Client: My target is a bacterial L,D-transpeptidase: MDYETQEPQGTIVVDARHRFLYHVGGKGKATRYGTSVGKAGKTWSGEAVIGRMAKWPVWVPTPEHLAEIPNLAKHIHGMPGGPSNPMGARALYLYQGDVDTVYRIHGTHDIKLIGRTATAGCFGLLNIDVIHLYDQVEIGTRVVVLPP

My starting nanobody is: QVQLVESGGGSVQAGGSLRLSCAASGQTSNVEAVGWFRQAPGKEREGVAALYVQDGSTYYADSVKGRFTVSLDNAKNTVYLQMNSLKPEDTALYYCAAIVTRRGLRNYGGEYSYWGQGTQVTVSA

How does it sit?

Consultant: All structures and binding effects here are computed predictions, not experimental findings. Numbering is sequential along each chain, without an antibody scheme. The binder's framework residues W36, F37 and A49 meet target H77, while A50, Y52 and Y59 of CDR2 surround target I76. In CDR3, G110 pairs backbones with target V60, E111 forms a salt bridge with target R52, and Y112 lies against target V60 and H77. Each trial modifies the best design so far, the template.

Client: Do the replacements G35Y in CDR1 and S113N in CDR3 leave binding better or worse?

Consultant: Far worse, as predicted, so the template stays. Binder G35 originally grazes target H77, and binder S113 grazes target D100. The variant cannot be placed reliably. Tyrosine may be too bulky for the glycine's space, but neither replacement is tested alone.

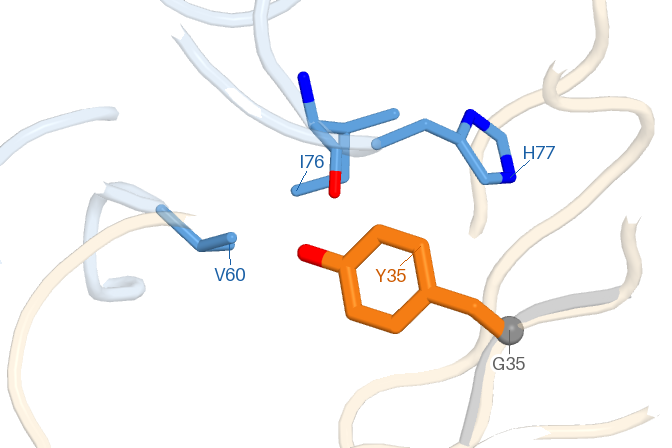
Binder G35Y laid onto the template's pose near target V60, I76 and H77, with the old side chain gray, the new one orange and target residues blue. The close-ups each come from a single predicted structure, whose polar contacts are dashed; a bond that most other predictions lack is treated as absent in the text.

Client: What consequence do A33L in CDR1 and Q54R in CDR2 have?

Consultant: Predicted binding becomes stronger, and both enter the template. Neither original residue has a steady contact. Now binder L33 rests against target I76, while binder R54 meets target P63 and forms a salt bridge with target E64. Hydrophobic packing, charge pairing or both could explain the gain.

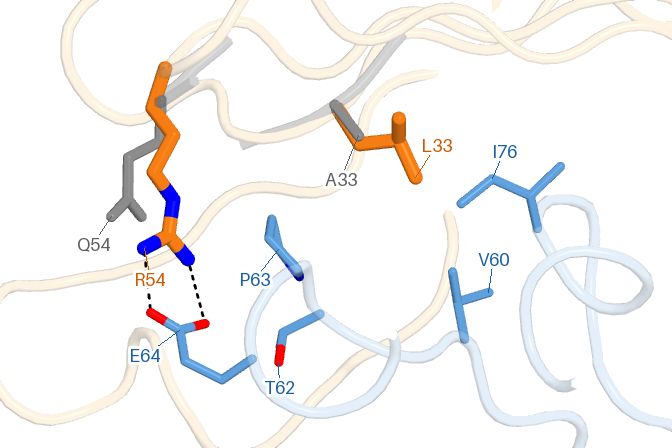
Binder Q54R and A33L with target V60, T62, P63, E64 and I76.

Client: Is L105K with Y108E, both in CDR3, an upgrade or a downgrade?

Consultant: A predicted downgrade, so neither is kept. Binder L105 sits against target A40, V102 and Y103, while binder Y108 contacts target A120 and C122 and hydrogen-bonds through its backbone to target W59. Their successors only skim the surface. Charged groups may suit these largely nonpolar partners poorly, and a new salt bridge from binder R106 to target E64 does not compensate.

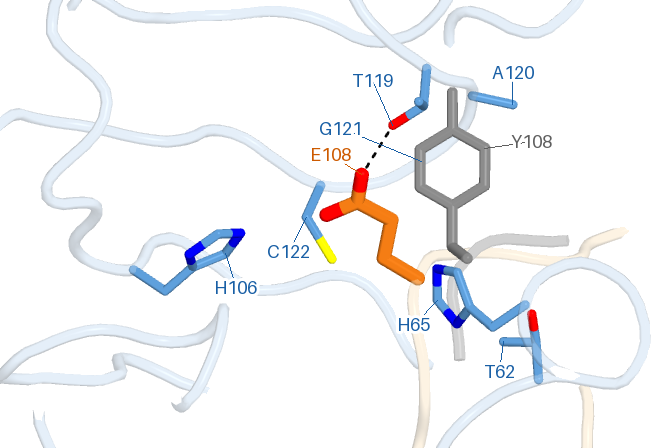
Binder Y108E with target H65, H106, A120 and C122.

Client: Consider L33I with Y112K. Does that raise, lower or preserve binding?

Consultant: It sharply lowers predicted binding, and the template stands. Beforehand, binder L33 touches target I76, and binder Y112 covers target V60 and H77 while hydrogen-bonding to the target's I76 backbone. Afterward, no dependable pose emerges. Losing the aromatic ring is a plausible cause, though isoleucine's different branching could contribute.

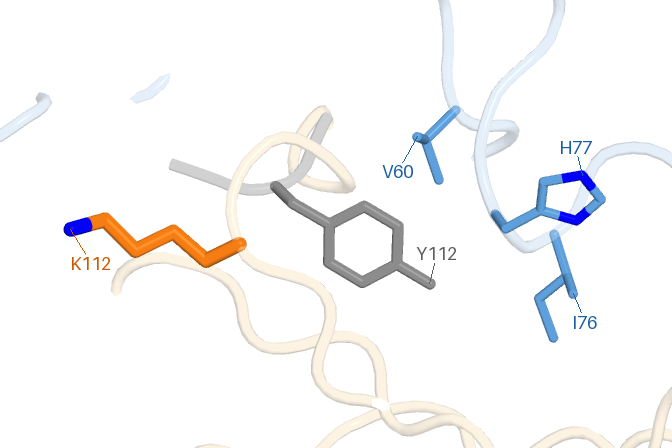
Binder Y112K with target V60, I76 and H77.

Client: Does R54D alone leave binding better or worse?

Consultant: Neither; modelled binding looks about equal, and R54 stays. Aspartate gives up the arginine's contacts with target P63 and E64, while binder R106 picks up a salt bridge to that glutamate. Either this compensates, or binder L33 supplies most of the earlier gain.

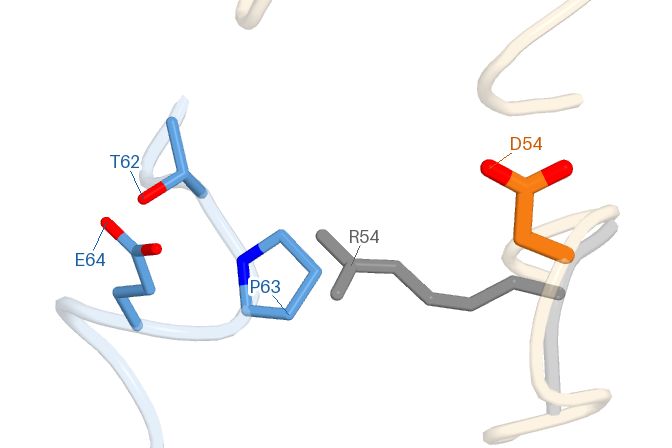
Binder R54D with target T62, P63 and E64.

Client: What does Y59G in CDR2 do to binding?

Consultant: Predicted binding becomes much weaker, so the tyrosine stays. Binder Y59 spans target L66, A73 and I76, and with glycine the complex has no trustworthy arrangement. This is a single replacement, so the side chain matters, probably because it covers that hydrophobic patch.

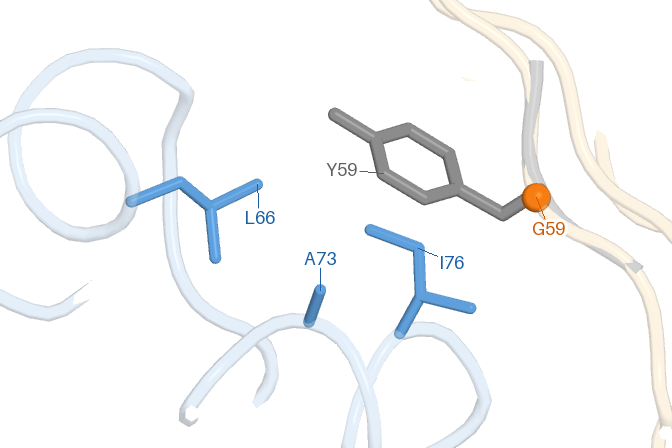
Binder Y59G laid onto the template's pose near target L66, A73 and I76.

Client: Is D55Q, also in CDR2, an upgrade or a downgrade?

Consultant: A sideways move in the predictions, and it is not kept. Glutamine settles against target P63, which aspartate only brushes. Binder N107 gains a hydrogen bond to target E64 as binder R54 loses its salt bridge there, so the changes may cancel.

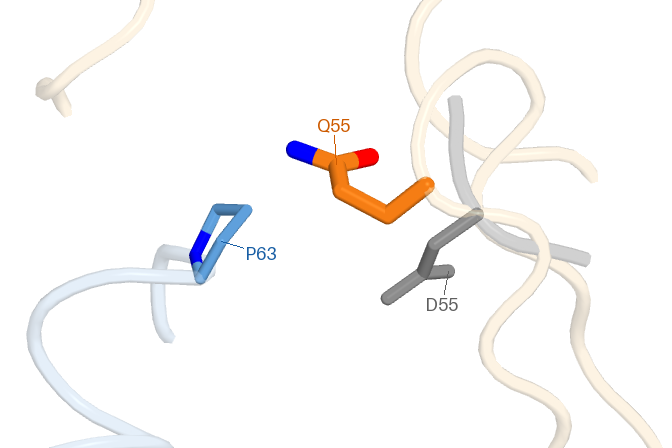
Binder D55Q with target P63.

Client: Take L33I with A50P. Is binding raised, lowered or preserved?

Consultant: Greatly lowered, by prediction, leaving the template unchanged. Binder residue 33 loses its packing against target I76. Proline keeps the alanine's contact there and adds target H77, but that histidine loses its backbone hydrogen bonds from binder W36 and A49 and its contact with binder F37. Proline may distort the strand, although L33I, now in two poor variants, could share the blame.

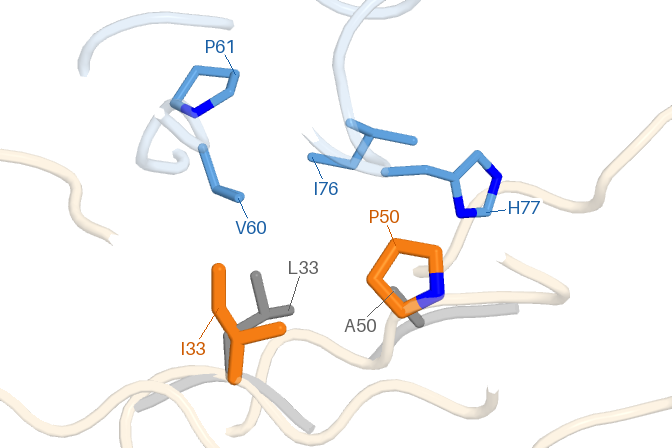
Binder A50P and L33I with target V60, P61, I76 and H77.

Client: Tell me whether Y52G with Y108H binds better or worse.

Consultant: Neither; computed binding is about equal, and both tyrosines stay. Glycine loses binder Y52's hydrogen bond to the target's P61 backbone and its packing against target T62, P63 and I76. Binder residue 108 trades target W59, A120 and C122 for V102. New contacts, from binder L33 to target P63 and binder R106 to target E64, may help, but do not fully explain this tolerance.

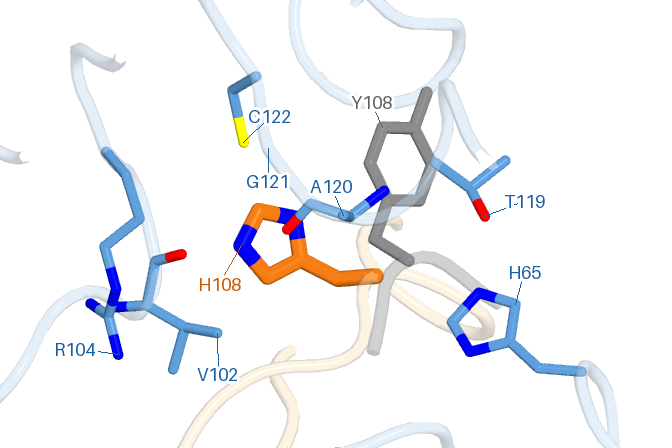
Binder Y108H with target H65, V102, R104, A120 and C122.

Client: What consequence does E111Y in CDR3 have?

Consultant: Binding is expected to strengthen, and Y111 joins the template. Glutamate forms a salt bridge with target R52 and touches target Y93. Tyrosine lies against both and hydrogen-bonds to the arginine, while binder G109 gains a backbone hydrogen bond to target R104. A broad polar ring seems to suit this site better than a negative charge, despite some contacts lost elsewhere.

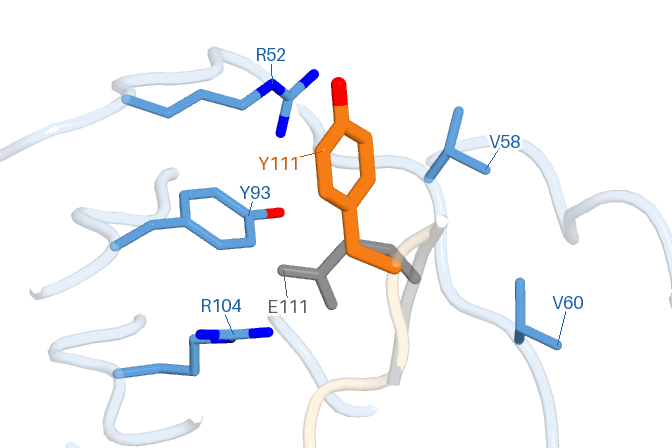
Binder E111Y with target R52, V58, V60, Y93 and R104.

Client: Are G110R and Y114S, both in CDR3, an upgrade or a downgrade?

Consultant: A modelled downgrade, so neither carries forward. Arginine preserves the glycine's backbone pairing with target V60 and adds contacts along target V60, P61 and T62. Serine loses binder Y114's packing against target D100 and its hydrogen bonds to the backbones of target D98 and D100. That loss looks the likelier cause, but the trial cannot separate the two.

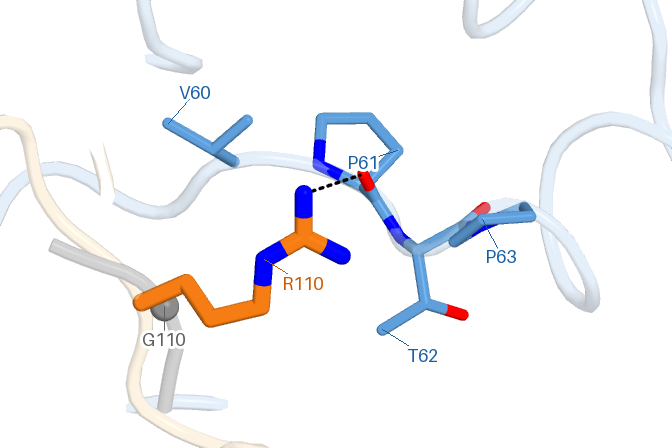
Binder G110R with target V60, P61, T62 and P63.

Client: Consider G109F with Y111H. Does it raise, lower or preserve binding?

Consultant: It preserves predicted binding, and the template stays. Histidine keeps the tyrosine's contacts with target R52 and Y93. Phenylalanine retains the backbone bond to target R104 and adds packing that includes target W59, M87 and C122, but binder G110 loses its pairing with target V60. The extra packing may merely offset that loss.

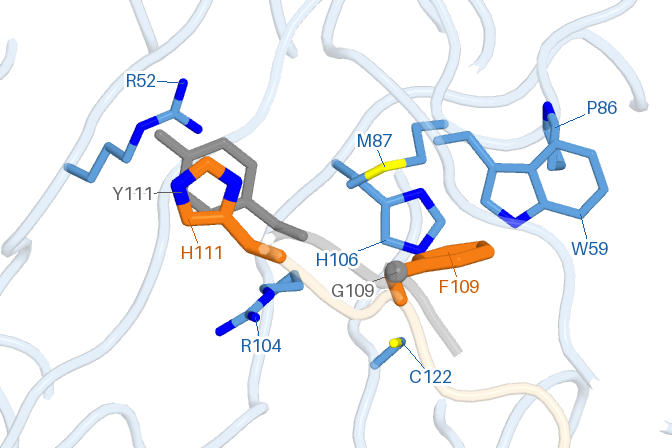
Binder G109F and Y111H with target R52, W59, M87, R104 and C122.

Client: Does Y111N leave binding better or worse?

Consultant: Worse, as predicted, so Y111 remains. Asparagine only brushes target R52 and Y93, losing the tyrosine's packing and hydrogen bond. Since glutamate, histidine and tyrosine all engage this pair, asparagine is probably too small.

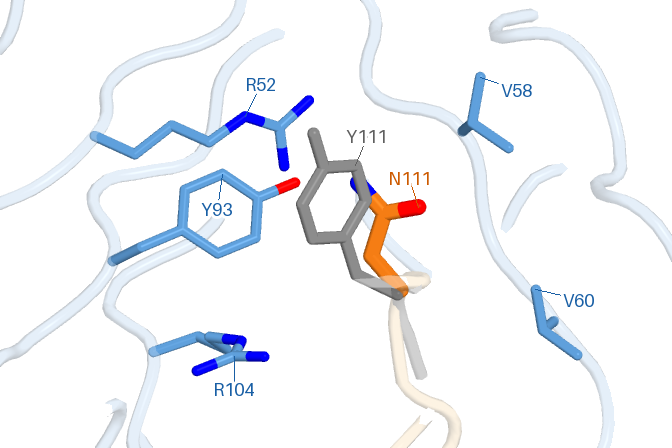
Binder Y111N with target R52, V58, V60, Y93 and R104.

Client: What follows from A50V in CDR2 with V100I in CDR3?

Consultant: Computed binding becomes far weaker, and both are dropped. Binder residue 50 now touches target H77 as well as I76, and binder residue 100 goes from grazing target V102 to resting against it. However, binder L33 loses target I76. Crowding at binder position 50 would fit both this and the proline variant, though neither isolates it.

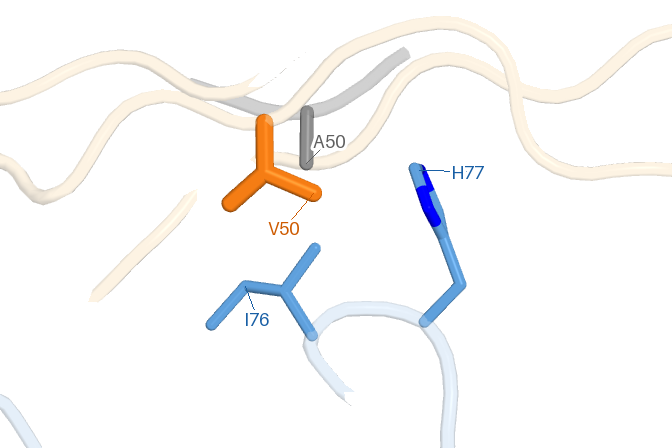
Binder A50V with target I76 and H77.

Client: Is I99T in CDR3 an upgrade or a downgrade?

Consultant: A predicted upgrade, and T99 enters the template. Both side chains contact target V60. Elsewhere, binder E32 gains target P63, and binder L105 and Y108 gain target V102. The smaller threonine may let the loops settle differently; its own contact does not explain the gain.

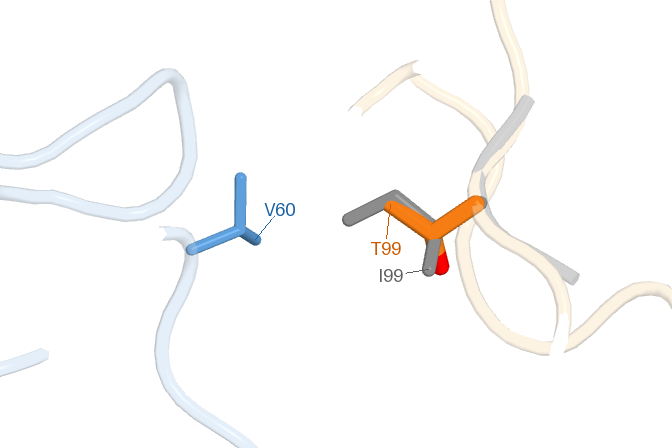
Binder I99T with target V60.

Client: Which design is best overall?

Consultant: The one carrying A33L, Q54R, I99T and E111Y, with a confidently modelled interface and far better predicted binding than the start: QVQLVESGGGSVQAGGSLRLSCAASGQTSNVELVGWFRQAPGKEREGVAALYVRDGSTYYADSVKGRFTVSLDNAKNTVYLQMNSLKPEDTALYYCAATVTRRGLRNYGGYYSYWGQGTQVTVSA

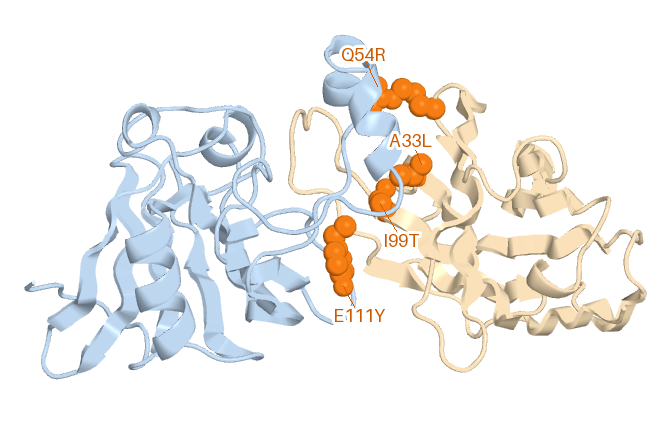
The whole final complex, with the target pale blue, the binder pale orange and side chains that differ from the start as orange spheres.

Client: So what does this target want from a binder?

Consultant: The predictions favor hydrophobic cover around target I76, most clearly from binder Y59 and probably from L33, with a small residue at binder position 50 and the framework's bonds to target H77 intact. Against target R52 and Y93, they favor a hydrogen-bonding ring at binder position 111. Beside target V60, they prefer threonine to isoleucine at binder position 99.

Paired replacements suggest, less firmly, keeping binder G35, Y112 and Y114 and avoiding charges at binder positions 105 and 108. Binder positions 52, 54 and 55 look more tolerant. Avoid stripping away binder Y59, shrinking Y111 to asparagine, or adding bulk near target H77, where extra contacts can accompany much weaker predicted binding.